# An antibody Fv against an XRE family regulator from Natronospirillum

The surface covered by this antibody fragment was a patch of helices and connecting loops on an XRE family transcriptional regulator from Natronospirillum. It mixed acidic and basic side chains with aromatic and aliphatic ones, along with accessible stretches of backbone.

Target sequence: MDDRKDPTPVDPPKTSFQQRLRTLIGERTVSGFARHVGLSESLVRKYLQGSEPTLSKARQIARRCDVSIDWLAGDQSASRR

Starting design: VH: QVQLQQSGPELVRPGASVKMSCKASGYTFTNDLMHWVKQRPGQALEWIGMIITGDGYTTLNQKFRGKATLNVDKSSNTAYMQLSSLTSEDSAVYYCARLYDDNNYWGQGTTLTVSS VL: DIQMTQSPASLSASVGETVTITCRASENINDFVTWYQQKQGKSPQLLVYNANNLAEGVPSRFSGSGSGTQFSLKINSLQPEDFGGYFCQHDWDSPRTFGGGTKLEVK

Predicted complex (target, then binder):
């Protein structure tokens, strides 16, 4: 999918994880979100550019944001109840 | 600038259901996480759950499964919570809230009284 | 669920005094503790996030500290507007839980 590391502010997400991550960030700053999930700002910016997280990083994001790993990875078609 | 305006107080009978609202303004509602919190007098606050306003994905505290249902109406920038099978234990003030680390905003609360 | 044990439940102090409120988590939550102020009849307001970061507009007489399982909120040189309720919250894991609160009253 994304084999380039040239992010632009308006580029659409290239993966389901990027899309879900953008949703979780919402109107927060990247630095504020990174602090919330306990990751470096630079790592979150790499994810926004299309890098895939390791499983442990995905679990950390999911835990901190009250979502399932399946949803975060883009595998769920409906919200959990 | 950010405002969360909650619906007015409710007085209901045991066994009934109630639906309360939280209208958001001053930000982009469709890309946000909305939380709901219960506060009974003299007790610690309880997190009920959250909803992602963009796609309706919800996560509930297991304690509130079967009790609370969360929804959004994107066209009116309004989040809703329905509480079912009400008992006196459900009498509380309920808050909607945006819980960002350094940008934390709460509604004014909706008081629910469940009385025979 | 992670329990947040807050103490003291109530505290009387005079303007100008320094007070400390504590929260203990039942398991390691790193620094993911938030402190709120709540005046009677009002919604909570953020004071400190991630254990020691002061929220925008909060006076510097407030400070948070701690990590792991032990956390404190300190208020130096109390002002009349500081009396009211205070509570901690963790946001380490689901479900989020809150301390039982501290009522800070004027002596």
């Amino acid at each position: 999918m994304d084999d380039r590391k040239d992010p632009t502010p308006v580029d659409p997400p290239k993966t389901s994880f990027q899309q879900r991550l953008r949703t979780l960030i919402g109107e927060r700053t990247v630095s504020g979100f990174a602090r919330h999930v306990g990751l470096s700002e630079s790592l979150v910016r790499k994810y926004l550019q299309g890098s895939e997280p390791t499983l442990s990083k995905a679990r950390q994001i999911a835990r901190r944001c009250d979502v399932s790993i399946d949803w975060l990875a883009g595998d769920q078609s409906a919200s959990r109840r | 600038q950010v405002q969360l305006q909650q619906s007015g107080p409710e007085l209901v009978r045991p066994g009934a259901s109630v639906k309360m609202s939280c209208k958001a303004s001053g930000y982009t509602f469709t890309n946000d996480l909305m939380h709901w919190v219960k506060q009974r007098p003299g007790q610690a606050l309880e997190w009920i759950g959250m909803i992602i306003t963009g796609d309706g994905y919800t996560t509930l505290n297991q304690k509130f499964r079967g009790k609370a249902t969360l929804n959004v109406d994107k066209s009116s920038n309004t989040a809703y919570m329905q509480l079912s099978s009400l008992t006196s234990e459900d009498s509380a003030v309920y808050y909607c809230a945006r819980l960002y680390d350094d940008n934390n905003y709460w509604g004014q609360g909706t008081t629910l009284t469940v009385s025979s | 669920d992670i329990q947040m044990t807050q103490s003291p439940a109530s505290l009387s102090a005079s303007v100008g005094e320094t007070v400390t409120i504590t929260c203990r988590a039942s398991e390691n939550i790193n620094d993911f503790v938030t402190w709120y102020q709540q005046k009677q009849g009002k919604s909570p307001q953020l004071l400190v996030y991630n254990a020691n970061n002061l929220a925008e507009g909060v006076p510097s007489r407030f400070s948070g500290s701690g990590s792991g399982t032990q956390f404190s909120l300190k208020i130096n040189s109390l002002q009349p507007e500081d009396f009211g309720g205070y509570f901690c919250q963790h946001d380490w894991d689901s479900p989020r839980t809150f301390g039982g609160g501290t009522k800070l009253e004027v002596k």

All structures and binding outcomes here came from prediction, and none was measured. Binder residues are marked HC (heavy chain) or LC (light chain), and unmarked residues belong to the target. Numbering runs sequentially along each chain.

In the starting model, the first heavy-chain loop lay against L24 and E27, the second against D66 through S68 and W71, and the third against R28 and H36. The light chain met R35, R63, R64 and D66. This design served as the current lead until a trial scored above it.

## Trial 1: HC T59H

HC T59H was predicted to be deleterious and was dropped. The threonine, in CDR-H2, had hydrogen-bonded to the backbone of D66. The histidine could not be placed reliably, so loss of that short-range bond was a plausible but unconfirmed cause.

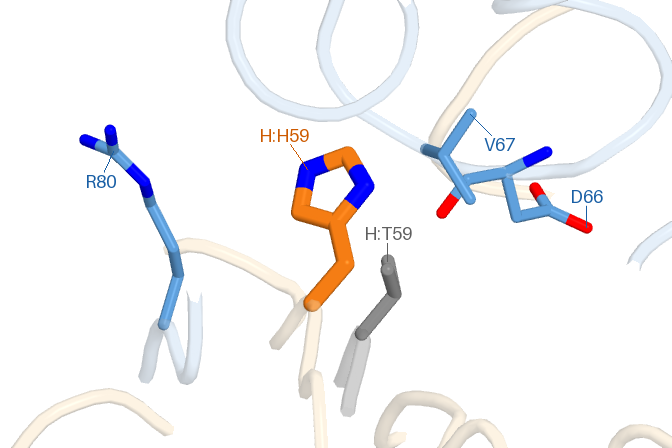
HC T59H is shown with the old side chain in gray, the new one in orange, and target D66, V67 and R80 in blue. Throughout, dashed lines are the polar contacts of just the one model drawn; some don't hold up in repeat predictions, and the text doesn't count them.

## Trial 2: HC N31L, HC Y100F and LC R96K

Together, HC N31L, HC Y100F and LC R96K gave a predicted gain, and all three entered the current lead. The leucine packed against G26 and E27, which the asparagine had only grazed. The phenylalanine touched R28 more lightly than the tyrosine had. The lysine kept the salt bridge to D66 but gave up the arginine's hydrogen bond to the R64 backbone.

Elsewhere, the LC W92 backbone gained a hydrogen bond to R64, while LC D91 lost its salt bridge there and some heavy-chain packing on L24 and D66 disappeared. Better coverage of the G26–E27 loop may have helped, but no single mutation could be credited.

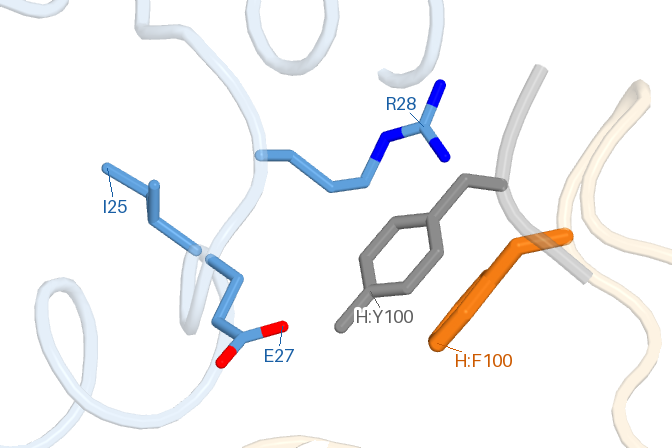
HC Y100F is shown beside target I25, E27 and R28.

## Trial 3: HC L31D, HC I52V and LC S94R

The combination of HC L31D, HC I52V and LC S94R scored below the current lead and was discarded. The aspartate only brushed the loop where leucine had packed, and its charge probably suited the neighbouring E27 poorly. Valine preserved the contact with W71, and the arginine added hydrogen bonds to the backbone of D66 and V67. Among other shifts, LC W92 lost its bond to R64 and HC R98 approached the like-charged R28, leaving several possible causes.

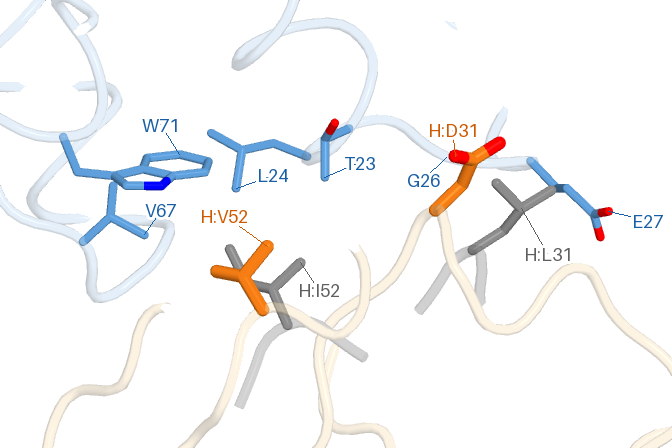
HC I52V and HC L31D appear with target residues including G26, E27, V67 and W71.

## Trial 4: LC D31Q

LC D31Q was predicted to be beneficial and was carried forward. The aspartate, in CDR-L1, had formed a salt bridge with R35, whereas the glutamine made no lasting target contact. That local change did not explain the result. However, HC F100 gained packing on F33 and HC D101 on H36, suggesting that CDR-H3 had settled more closely against this helix.

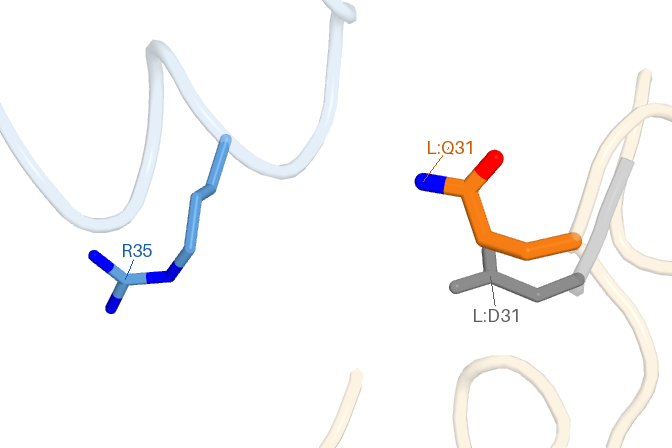
LC D31Q is shown with target R35.

## Trial 5: HC F100S

HC F100S brought a large predicted loss, and the phenylalanine stayed. Its ring had lain against R28, F33 and H36, while serine offered only a hydrogen bond to R28. The neighbouring CDR-H1 also lost its packing on E27 and the salt bridge from HC D32 to R28. A small polar group apparently could not replace an aromatic surface that might also have steadied the adjacent loop.

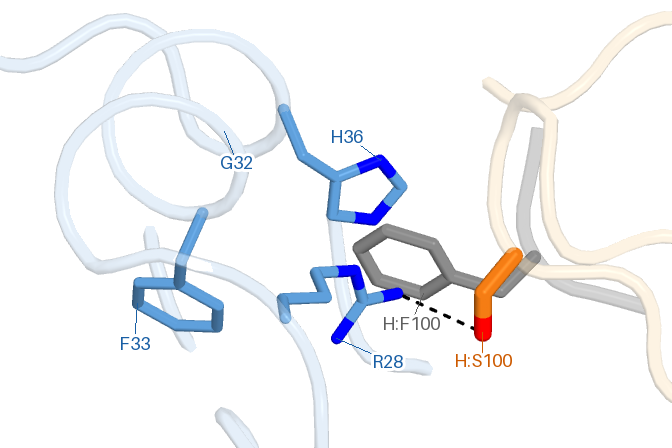
HC F100S is drawn among target R28, G32, F33 and H36.

## Trial 6: HC Y57I

With HC Y57I, the design scored far below the current lead and was set aside. The CDR-H2 tyrosine had packed against V67, W71, A78 and S79 and hydrogen-bonded to both the backbone and side chain of S68. The position of the isoleucine was uncertain. With neither a broad ring nor a hydroxyl, it was unlikely to reproduce that combination.

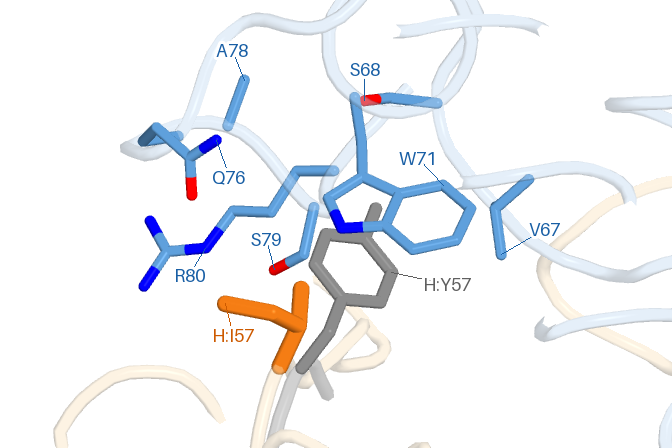
HC Y57I is shown near target residues including V67, S68, W71, A78 and S79.

## Trial 7: HC L31T, HC D32Y and HC T59Y

HC L31T, HC D32Y and HC T59Y were jointly predicted to be strongly deleterious, and none was kept. The threonine still packed on E27 and also met G26. Both tyrosines, however, replaced polar interactions with simple packing: the salt bridge to R28 at HC position 32, and the hydrogen bond to the D66 backbone at HC position 59. LC W92 also lost its bond to R64. Added bulk seemed a poor substitute for these pairings, although their separate costs were unresolved.

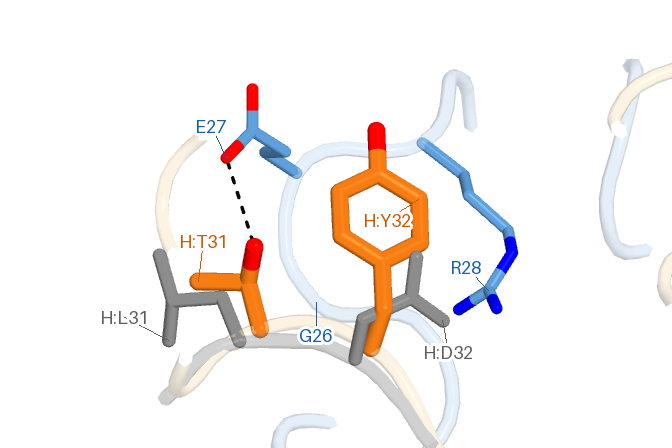
HC L31T and HC D32Y appear beside target G26, E27 and R28.

## Trial 8: HC H35G, LC F32Q and LC S94R

A large predicted loss followed HC H35G, LC F32Q and LC S94R, leaving the current lead unchanged. Glycine removed a marginal contact with D66, and glutamine only skimmed R64, where phenylalanine had packed. The arginine bonded to the V67 backbone, but LC K96 lost its salt bridge to D66, and LC W92 lost its packing on R63 and bond to R64. That bond vanished in both trials containing LC S94R, hinting that arginine disturbed CDR-L3, though it was never tested alone.

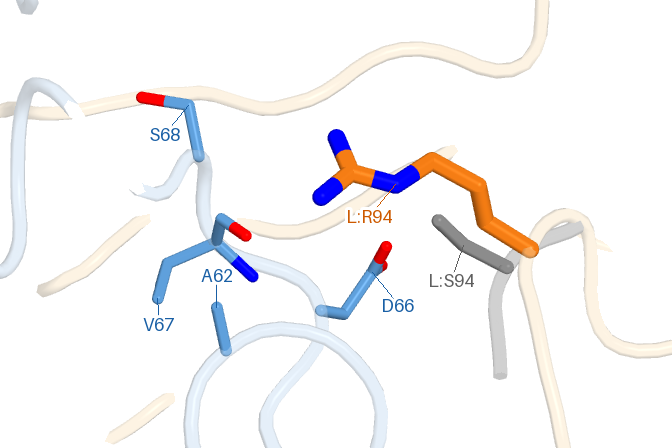
LC S94R is shown with target A62, D66, V67 and S68.

## Trial 9: LC W92K

LC W92K was predicted to be neutral and was not adopted. Lysine gave up the tryptophan's packing on R63 and R64 but retained the hydrogen bond to R64. That bond came from the binder's backbone, which probably explained why so different a side chain was tolerated.

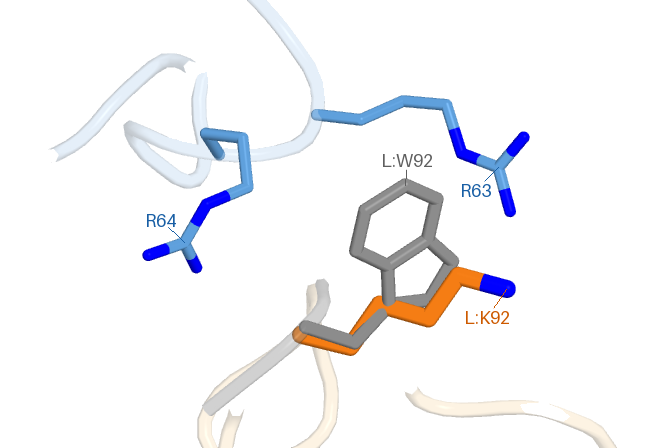
LC W92K is drawn next to target R63 and R64.

## Trial 10: HC L33R

HC L33R scored above the current lead and became part of it. The CDR-H1 leucine had made only glancing contact with R28 and C65. Arginine packed against L24 and hydrogen-bonded to its backbone, while HC D55 gained packing on W71. A long side chain ending in hydrogen-bond donors seemed to suit this site well enough to offset the nearby positive charge of R28.

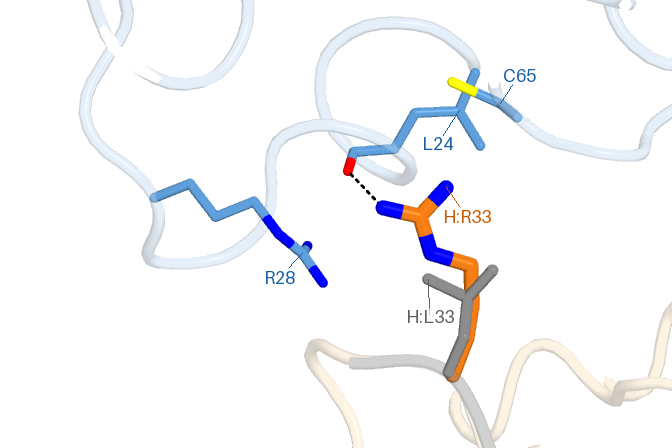
HC L33R is shown among target L24, R28 and C65.

## Trial 11: HC D55G

HC D55G scored about level with the current lead, which kept its aspartate. Glycine abolished both a hydrogen bond and packing with W71. These contacts may have been worth little overall, perhaps because a carboxylate must shed water to make them.

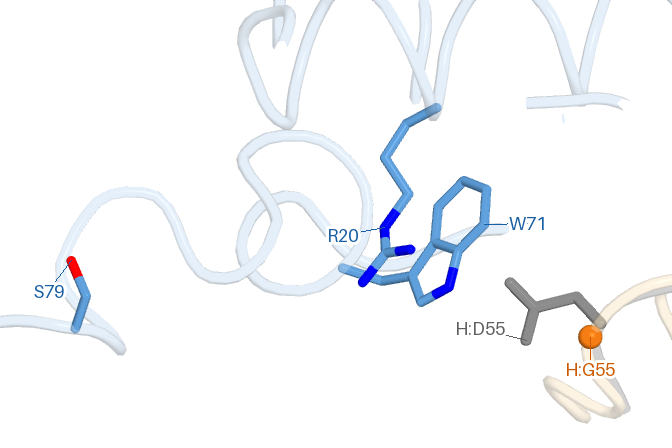
HC D55G appears with target R20, W71 and S79.

## Trial 12: HC D32S, HC R33Q and LC K96Y

Combining HC D32S, HC R33Q and LC K96Y produced a large predicted loss, and the set was rejected. Serine lost the salt bridge to R28, glutamine scarcely reached L24, and tyrosine lay against D66 without pairing with its charge. Contacts with E27, F33 and H36 also fell away, despite new light-chain contacts with H36 and D66. Removing these charged side chains together probably cost too many polar interactions, but their individual shares were unknown.

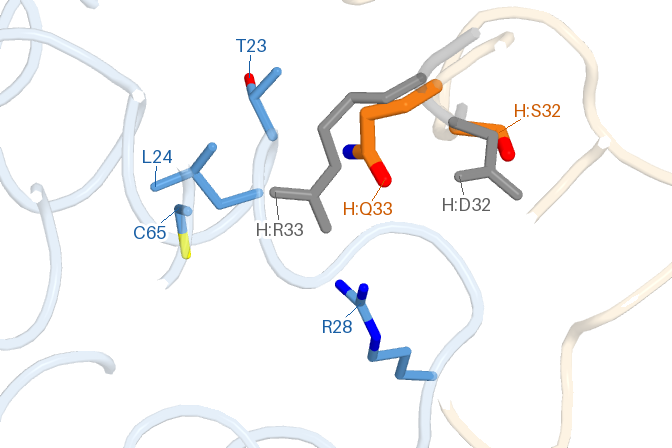
HC R33Q and HC D32S are shown with target T23, L24, R28 and C65.

## Trial 13: LC F32A

LC F32A gave neither a predicted gain nor a loss and was not retained. The CDR-L1 phenylalanine had rested on R64, which alanine hardly reached. The ring therefore appeared dispensable in this background.

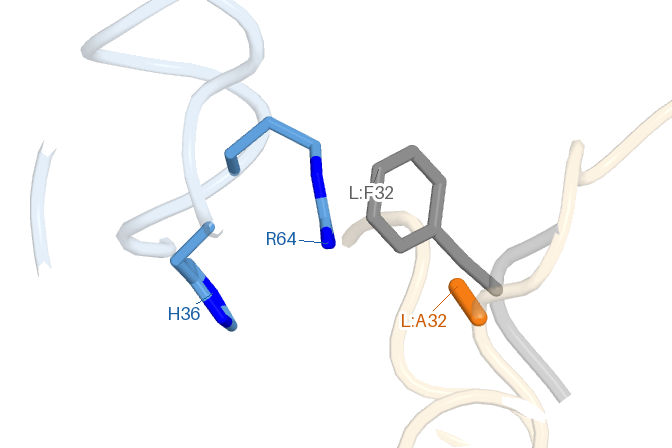
LC F32A is drawn beside target H36 and R64.

## Trial 14: HC T28A

The predicted effect of HC T28A was neutral, so threonine remained. Its hydrogen bond and packing with E27 shrank to a faint contact. A glutamate in a loop can often bond to water instead, which may have made the exchange inexpensive.

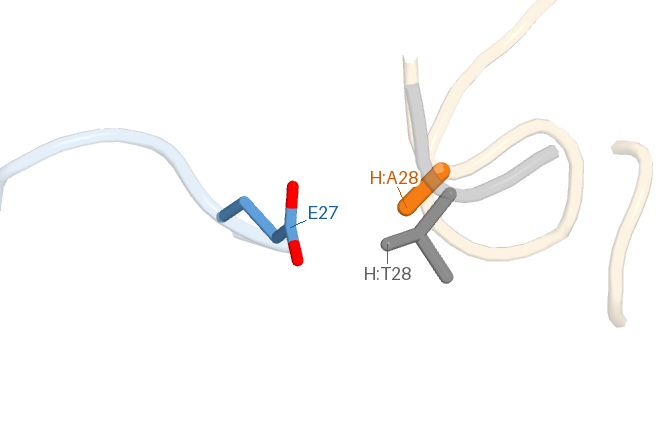
HC T28A is shown next to target E27.

## Trial 15: HC R33K, HC Y57V and HC T59L

The variant carrying HC R33K, HC Y57V and HC T59L scored far below the current lead and was dropped. Lysine left L24 for a hydrogen bond to the C65 backbone and a salt bridge with D66. Valine kept contact with W71 but lost V67 and the bonds to S68, and leucine packed on D66 without bonding to its backbone. The result agreed with the earlier single mutations at HC positions 57 and 59, while the effect of the lysine could not be separated.

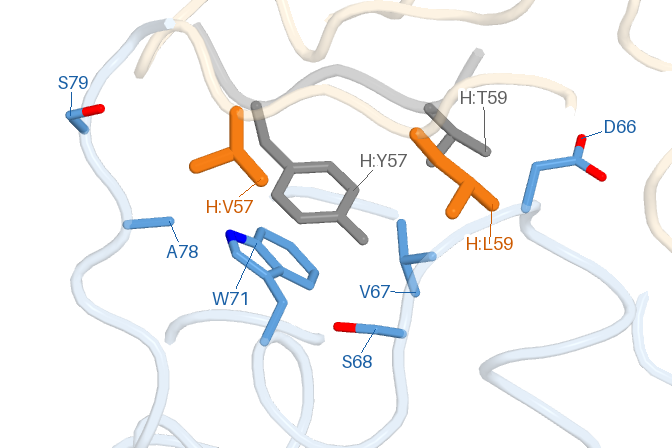
HC Y57V and HC T59L appear with target D66, V67, S68, W71, A78 and S79.

## The final design

The best design was the one from trial 10, carrying HC N31L, HC L33R, HC Y100F, LC D31Q and LC R96K. It scored far above the starting design, and its interface was predicted with confidence.

Final sequence: VH: QVQLQQSGPELVRPGASVKMSCKASGYTFTLDRMHWVKQRPGQALEWIGMIITGDGYTTLNQKFRGKATLNVDKSSNTAYMQLSSLTSEDSAVYYCARLFDDNNYWGQGTTLTVSS VL: DIQMTQSPASLSASVGETVTITCRASENINQFVTWYQQKQGKSPQLLVYNANNLAEGVPSRFSGSGSGTQFSLKINSLQPEDFGGYFCQHDWDSPKTFGGGTKLEVK

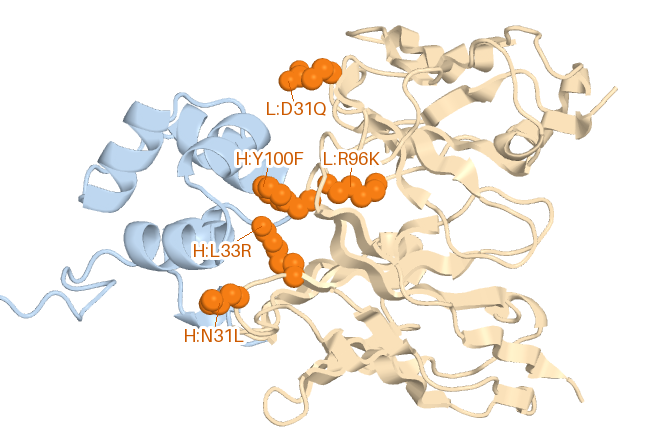
The whole final complex is shown with the target in pale blue, the binder in pale orange, and side chains that differ from the start as orange spheres.

## What this target wants from a binder

The predictions most clearly favored two aromatic residues: HC F100 against R28, F33 and H36, and HC Y57 against V67 and W71, with hydrogen bonds to S68. They also favored side chains able to bond to the target's backbone, namely a compact threonine at HC position 59 for D66 and a long arginine at HC position 33 for L24.

Evidence from combined mutations, and so less certain, supported an acid at HC position 32 facing R28, a base at LC position 96 facing D66, and leucine at HC position 31 against E27. At LC position 31, neutral glutamine was preferred to aspartate despite the lost salt bridge. HC T28, HC D55, LC F32 and LC W92 each tolerated the one substitution tested alone.

The changes to avoid, by these predictions, were replacing either key aromatic with a smaller side chain, trading the polar bonds at R28 and the D66–S68 loop for packing alone, and possibly placing arginine at LC position 94.